A histidine stood in the middle of a largely helical site on the target, a DUF910 family protein, with charged residues to one side and leucines to the other. A nanobody (VHH) directed at this site was varied in steps, each compared with the best design so far, called the baseline. All structures and binding effects described here were predicted by computer, and none was measured experimentally.

Target sequence: MKNFYDVQQLLKRFGHFLYMGDRMLDMEMMETEIKELYLSGLITKEEMHEALLVIRNEMVQEKKKRMKSRGLK

Starting nanobody: QVQLVESGGGLVQPGGSLRLSCAASGFTFEDSIMNWVRQPPGKGLEWVSGISYSYSFTTYADSVEGRFTIIRDNDKKMVYLQMTSLKTEDTAVYYCAREDILAFSGFLGSFDVEGQGTQVTVSS

The predicted pose of the binder on its target:
């Protein structure tokens, strides 16, 4: 797992992908779906950790974009 | 019973370096994602870096990438943050935080902050 696209593809393979229309909310749901895959034995602990860290970084980037669109510098 | 004890902070000039340490006890350290988060003066918590249980995957906030390195030692139950090229905006209280399968996935500043933190002040 190297980037956000890889996490999206992983979830798509298992049908565990829901778009709520808000990227932050979608990423929170993705975290939950990743944990569920691990608990179900479908991915390894390392795969779960990698996916969660990738999602975390993307959430940080999304928050920064929202601050910039409000004109905060 | 969970304890996270941060240390290594101090006063440093811009461009300087510091190494923070975090001693962990009371949980299965080697099963947890470990993170550094920080709280700048008058602001909420800001995620800094995270590391997987196996050391093989690390992530950094854009503001610190290339300057900070997260390191863990599962045998000693320690997490470190090597900071270089420090800037005044790096001034904050730094905390280590654990994340496990059942912990809150606290992106929006809701990390399980359990220690006192360590103050880093970057000022000329």
């Amino acid at each position: 797992m190297k980037n956000f696209y890889d996490v999206q593809q992983l979830l798509k393979r298992f049908g565990h992908f829901l778009y709520m229309g808000d990227r932050m909310l979608d990423m929170e749901m993705m975290e939950t779906e990743i944990k569920e895959l691990y608990l179900s034995g479908l991915i390894t602990k390392e795969e779960m950790h990698e996916a969660l860290l990738v999602i975390r970084n993307e959430m940080v980037q999304e928050k920064k974009k929202r601050m910039k669109s409000r004109g905060l510098k | 019973q969970v304890q996270l004890v941060e240390s290594g902070g101090g006063l440093v000039q811009p461009g300087g370096s510091l190494r923070l340490s975090c001693a962990a006890s009371g949980f299965t350290f080697e099963d947890s994602i470990m993170n550094w988060v920080r709280q700048p003066p008058g602001k909420g918590l800001e995620w800094v870096s995270g590391i997987s249980y196996s050391y093989s995957f690390t992530t950094y906030a854009d503001s610190v990438e290339g300057r900070f390195t997260i390191i863990r030692d599962n045998d000693k139950k320690m997490v470190y943050l090597q900071m270089t090229s420090l800037k005044t905006e790096d001034t904050a209280v730094y905390y280590c935080a654990r994340e496990d399968i059942l912990a809150f996935s606290g992106f929006l500043g809701s990390f399980d902050v359990e220690g006192q933190g360590t103050q880093v002040t970057v000022s000329s």

Numbering runs sequentially along each chain rather than by an antibody scheme, and all mutations are in the binder. At the start, binder Ile33, Ser52 and Tyr53 surrounded that histidine, target His49.

## Step 1: p.Ile33Leu/p.Tyr53Ser

The pair p.Ile33Leu/p.Tyr53Ser was expected to leave affinity about the same. Binder Leu33 covered target His49, Leu52 and Leu53, as its isomer had. Binder Ser53 gave up the tyrosine's packing against target Lys45, Glu46 and His49, but kept the backbone hydrogen bond to the histidine and added another. New contacts with target Lys35 and Leu52 may also have compensated.

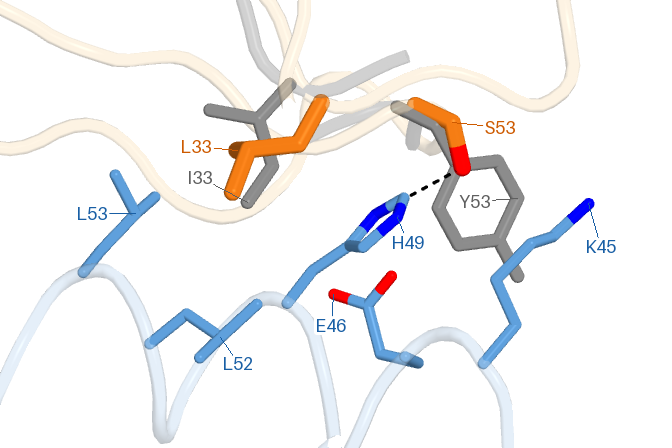
The p.Ile33Leu/p.Tyr53Ser mutations, with old side chains gray, new ones orange, and target Lys45, Glu46, His49, Leu52 and Leu53 blue. Here and below, any dashes link polar atoms that lie close in one sampled model; the description keeps to bonds found in a majority of the models.

## Step 2: p.Phe107Tyr

Predicted affinity held steady with p.Phe107Tyr. The phenylalanine had rested on target Arg56 and Val60, whereas the more polar tyrosine only grazed target Glu28, Arg56 and Met59. Binder Ile101 also left target Leu39, so these packing contacts seemed dispensable.

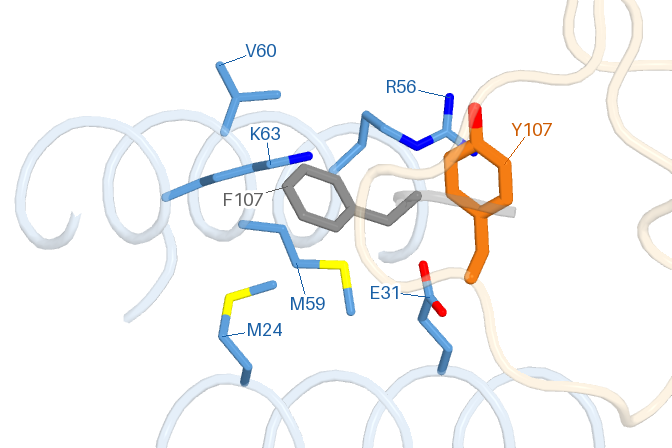
The p.Phe107Tyr mutation near target Arg56, Met59 and Val60.

## Step 3: p.Asp31Asn

No real change in affinity was expected from p.Asp31Asn. The salt bridge to target Lys45 became a hydrogen bond, suggesting that a neutral polar partner served this lysine about as well as a charged one.

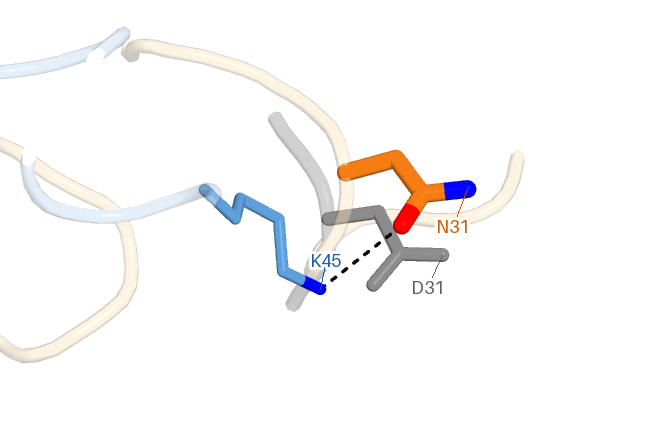
The p.Asp31Asn mutation beside target Lys45.

## Step 4: p.Gly106Tyr/p.Leu108Lys

Together, p.Gly106Tyr/p.Leu108Lys were expected to preserve affinity. Binder Tyr106 brushed target Arg56, where glycine had made no lasting contact. Binder Lys108 traded the leucine's faint touch on target Met24 for packing against target Glu28, though the opposite charges formed no salt bridge.

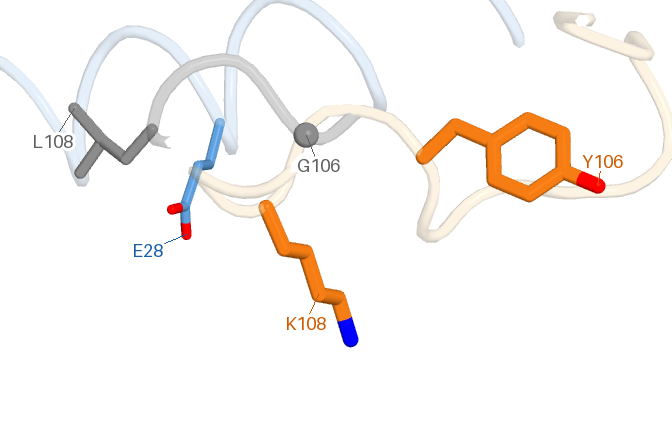
The p.Gly106Tyr/p.Leu108Lys mutations and target Glu28, with the old binder overlaid on the new pose.

## Step 5: p.Ser56Leu

With p.Ser56Leu, expected affinity was essentially unchanged. Lacking a hydroxyl, leucine lost the serine's hydrogen bond to target Glu46 and only skimmed that residue. Binder Ser52 and Ser54 bonded to the same carboxylate, which may have cushioned the loss.

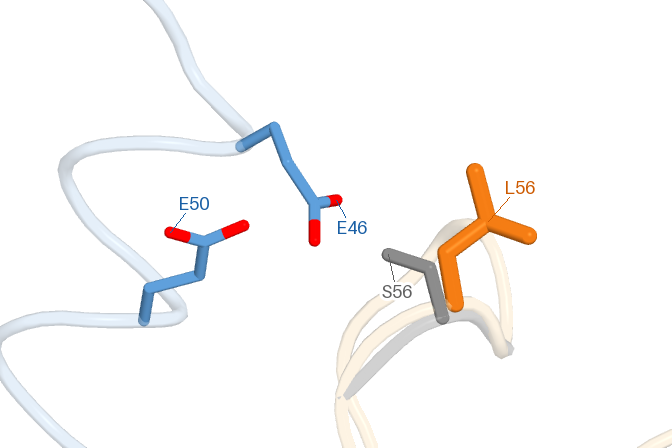
The p.Ser56Leu mutation near target Glu46 and Glu50.

## Step 6: p.Ser105Thr

The mutation p.Ser105Thr was expected neither to enhance nor to reduce affinity. A glancing contact with target Glu31 gave way to one with target Arg56, and the added methyl group apparently found little to grip.

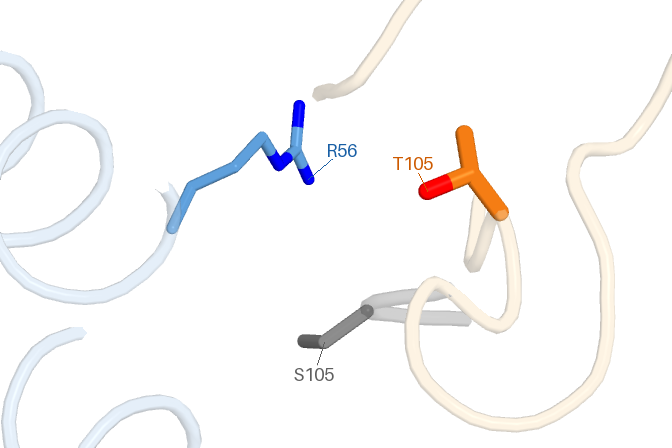
The p.Ser105Thr mutation and target Arg56, with the old binder overlaid on the new pose.

## Step 7: p.Phe57Trp/p.Ile101Trp

The combination p.Phe57Trp/p.Ile101Trp was expected to reduce affinity. Binder Phe57 had lain against target Glu50, Leu53 and Val54, and binder Ile101 against target Lys35, Tyr38, Leu39 and Met48. The variant could not be placed reliably. Tryptophan may have been too large for either patch, but neither mutation could be blamed individually.

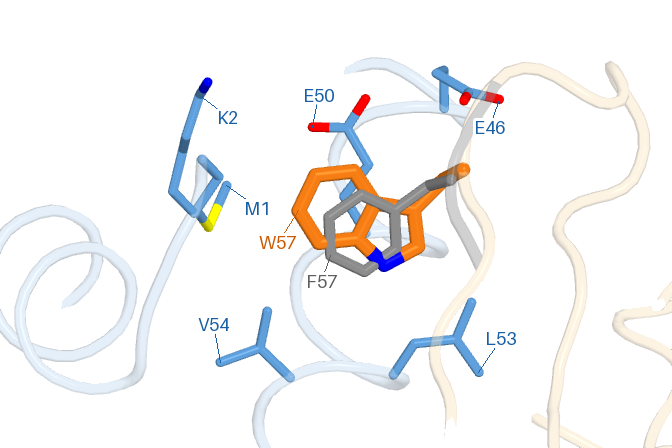
The p.Phe57Trp mutation near target Glu50, Leu53 and Val54.

## Step 8: p.Phe57Ile

A reduction in affinity was also predicted for p.Phe57Ile. The modelled complex was too uncertain to show new contacts. Isoleucine is hydrophobic but branched, so the surface of target Glu50, Leu53 and Val54 may have needed the reach and flatness of the phenyl ring.

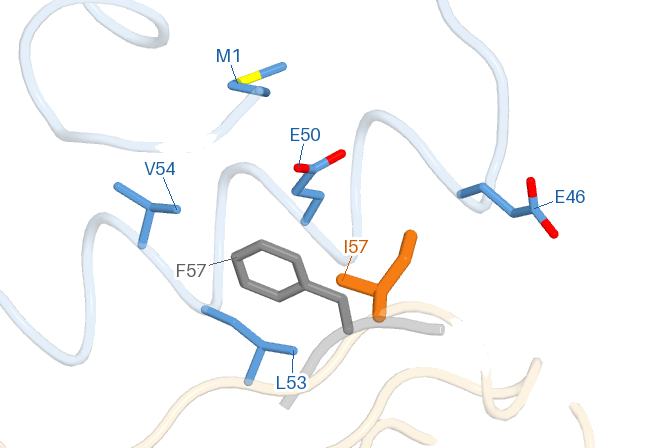
The p.Phe57Ile mutation near target Glu50, Leu53 and Val54.

## Step 9: p.Ser54Phe

Introducing p.Ser54Phe was expected to reduce affinity. The serine had hydrogen-bonded to target Glu46, and no dependable arrangement emerged for its replacement. A bulky nonpolar ring plausibly fitted poorly beside that carboxylate.

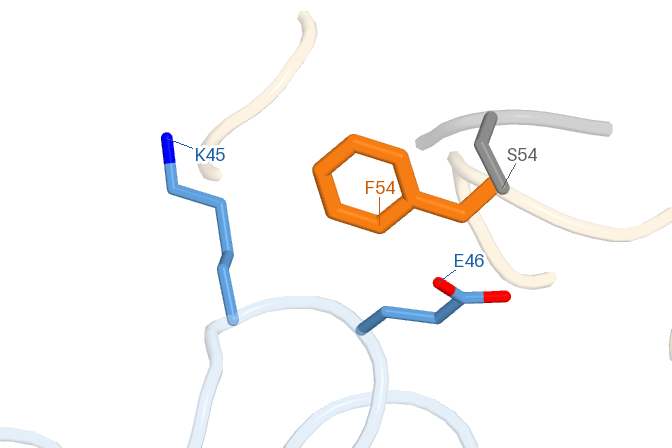
The p.Ser54Phe mutation beside target Lys45 and Glu46.

## Step 10: p.Ile33Met

Computed affinity stayed about level with p.Ile33Met, and the starting design remained the baseline. Methionine met target His49, Leu52 and Leu53 just as isoleucine and leucine had, suggesting that this patch accepted medium-sized hydrophobic side chains of several shapes.

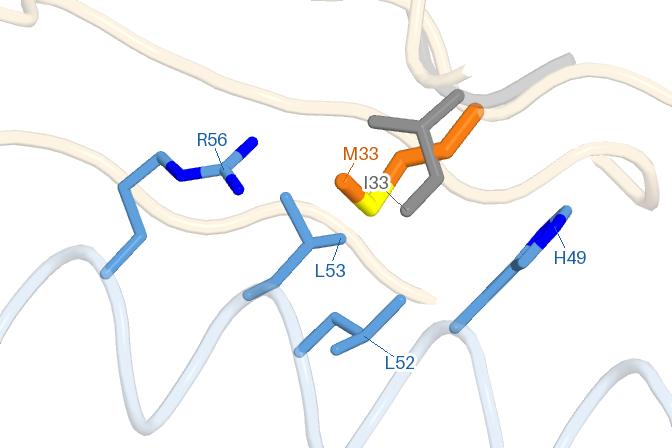
The p.Ile33Met mutation with target His49, Leu52, Leu53 and Arg56.

## Step 11: p.Phe111Ile

The mutation p.Phe111Ile was expected to enhance affinity and entered the baseline. Phenylalanine had made no stable target contact, but isoleucine settled against target Arg56, whose long side chain offers nonpolar surface as well as charge. Binder Ser110 gained a hydrogen bond to that arginine, and binder Ser105 bonded to target Thr32. Meanwhile, binder Ile101 and Phe107 lost contact with target Leu39 and Arg56, respectively. The smaller side chain may have let this long binding loop, CDR3, reseat itself.

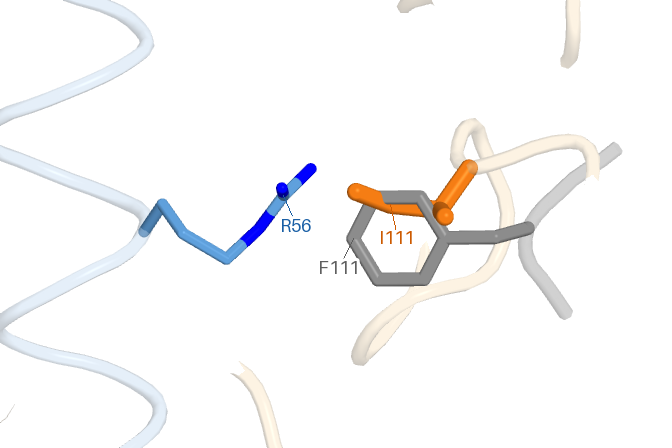
The p.Phe111Ile mutation beside target Arg56.

## Step 12: p.Tyr53Ser/p.Gly106Leu

Against the new baseline, p.Tyr53Ser/p.Gly106Leu was expected to reduce affinity. Binder Tyr53 had covered target Lys45, Glu46 and His49, while binder Gly106 had lightly touched target Glu28, Glu31 and Met59. The variant's position on the target was uncertain. Both binder positions had tolerated change in other combinations, including a bulky tyrosine at 106, so the cause remained unclear.

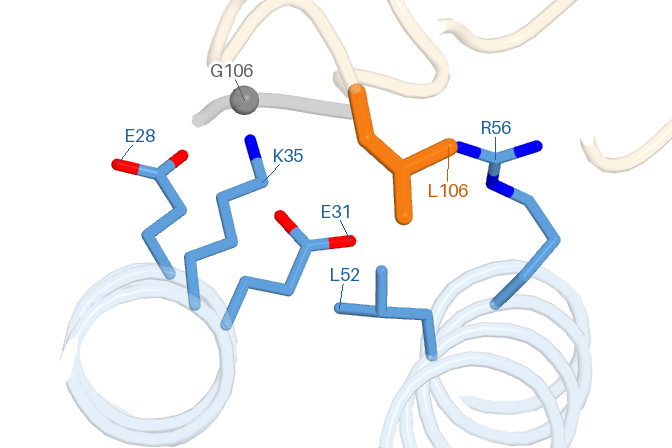
The p.Gly106Leu mutation overlaid on the earlier design's pose, near target Glu28, Glu31, Lys35, Leu52 and Arg56.

## Step 13: p.Ile33Leu/p.Thr59Met

Enhanced affinity was expected from p.Ile33Leu/p.Thr59Met, and both mutations were carried forward. Binder Leu33 kept the isoleucine's partners, while the methionine reached beyond target Leu53, the threonine's contact, to target Val54 and Asn57. Elsewhere, binder residues 99 to 101 engaged target Lys35, and binder Ser105 lost some contacts. The longer, flexible methionine offered a plausible explanation, but it was never tested alone.

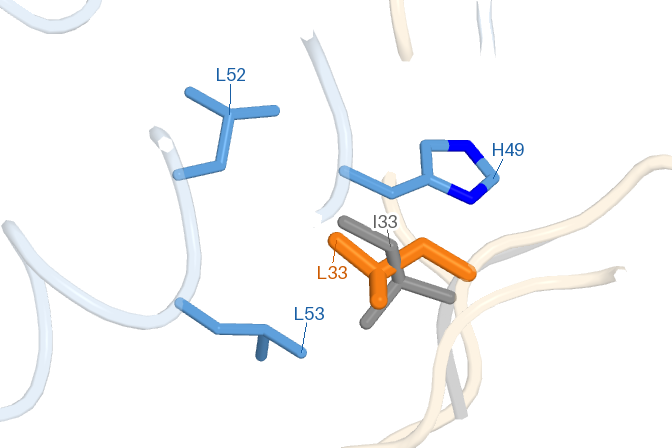
The p.Ile33Leu mutation with target His49, Leu52 and Leu53.

## Step 14: p.Tyr55Gly

The change p.Tyr55Gly was expected to enhance affinity greatly and joined the baseline. Neither residue touched the target consistently, and the newly gained contacts with target Lys35 disappeared, so contacts did not explain the result. Glycine allows backbone angles that other residues disfavor, and it may have eased the turn between binder Ser54 and Ser56.

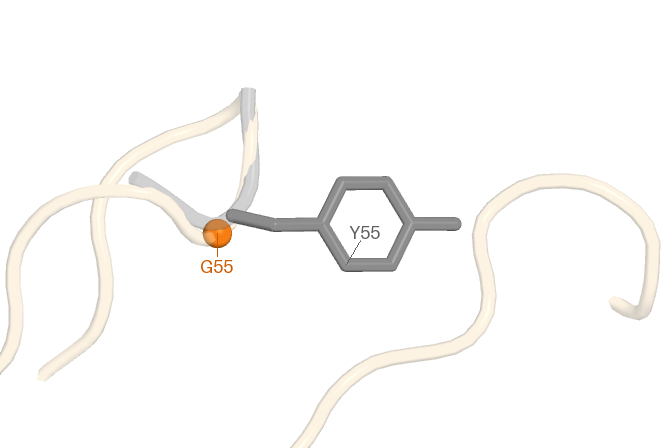
The p.Tyr55Gly mutation, with no target residue close enough to draw.

## Step 15: p.Ser56Arg

Little change in affinity was predicted for p.Ser56Arg. Despite its positive charge, arginine replaced the hydrogen bond to target Glu46 with only a marginal contact, and binder Asp62 lost its bond to target Gln61. As with leucine, the serine's bond appeared expendable.

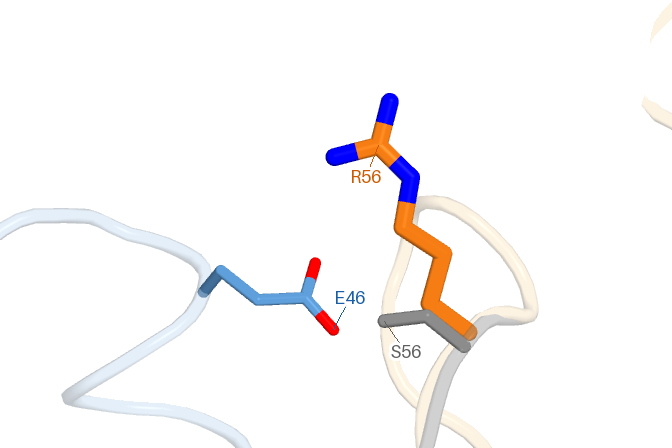
The p.Ser56Arg mutation beside target Glu46.

## Step 16: p.Ile111His

The mutation p.Ile111His was expected to reduce affinity. Histidine did not maintain the packing on target Arg56, and hydrogen bonds from binder Ser110 to that arginine and binder Ala103 to target Lys35 vanished. Other contacts gained with target Lys35 and Leu39 apparently did not compensate. Like phenylalanine, this ring seemed less suitable than a branched aliphatic chain.

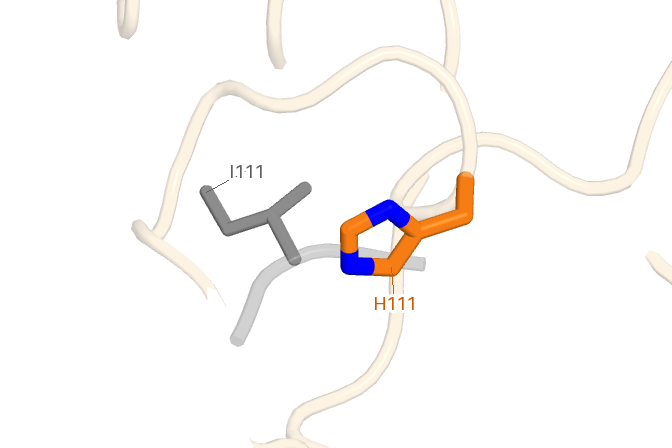
The p.Ile111His mutation, with the old binder overlaid on the new pose and no target residue close enough to draw.

## Step 17: p.Phe57Tyr

Reduced affinity was expected with p.Phe57Tyr. Tyrosine still lay on target Glu50 and Leu53 and hydrogen-bonded to the backbone of target Met1, but lost the packing against target Lys2 and Val54. That bond, even with new contacts elsewhere to target Thr32 and Lys35, seemingly could not replace the plain ring's fit.

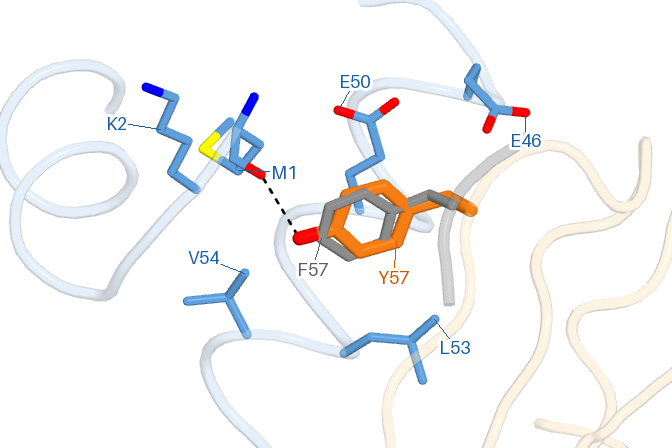
The p.Phe57Tyr mutation near target Met1, Lys2, Glu50, Leu53 and Val54.

## Step 18: p.Ser52Asn

Expected affinity remained similar with p.Ser52Asn, so the baseline stood. Asparagine stayed against target His49, but binder positions 52, 54 and 56 all lost their hydrogen bonds to target Glu46, and binder Met59 left target Val54. The polar network may have contributed little overall, since such bonds compete with water.

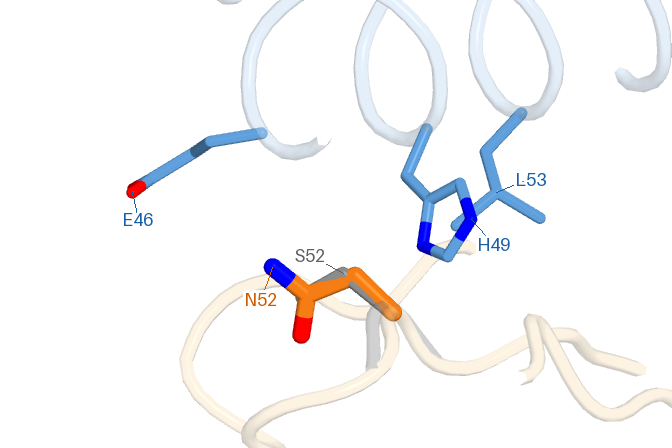
The p.Ser52Asn mutation with target Glu46, His49 and Leu53.

## The resulting design

The best design carried p.Ile33Leu/p.Tyr55Gly/p.Thr59Met/p.Phe111Ile, which together were expected to enhance affinity greatly over the start. Its interface was modelled with confidence.

Final nanobody: QVQLVESGGGLVQPGGSLRLSCAASGFTFEDSLMNWVRQPPGKGLEWVSGISYSGSFTMYADSVEGRFTIIRDNDKKMVYLQMTSLKTEDTAVYYCAREDILAFSGFLGSIDVEGQGTQVTVSS

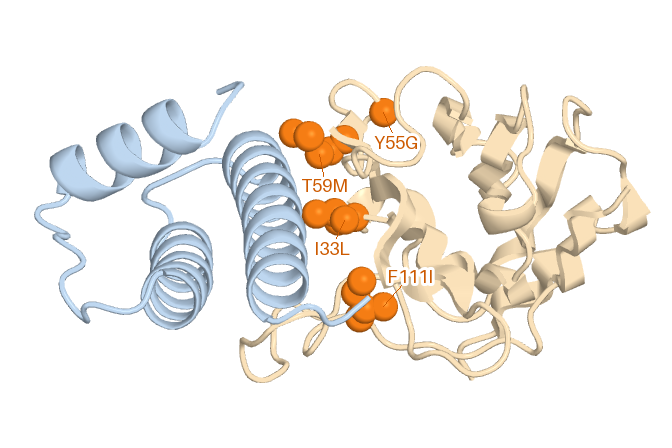
The whole final complex, with the target pale blue, the binder pale orange and side chains that differ from the start as orange spheres.

The predictions favored hydrophobic cover along the target helix from His49 to Val60. On the binder, this meant a medium-sized nonpolar residue at 33, the unvaried Trp47, phenylalanine at 57 and methionine at 59, the last supported only alongside Leu33. Target Arg56 was best served by aliphatic packing from binder Ile111, beside a salt bridge from binder Glu99 and a hydrogen bond from binder Ser110. Binder Ile101 covered target Tyr38 and Met48, and glycine was strongly preferred to tyrosine at binder position 55 despite making no lasting contact.

The polar edge at target Lys45 and Glu46 was more forgiving, accepting substitutions at binder positions 31, 52 and 56. The predictions argued against phenylalanine at binder position 54, the aromatic rings tried at 111, and the pairs p.Tyr53Ser/p.Gly106Leu and p.Phe57Trp/p.Ile101Trp. Most consistently, they favored keeping binder Phe57, where even an added hydroxyl was expected to reduce affinity.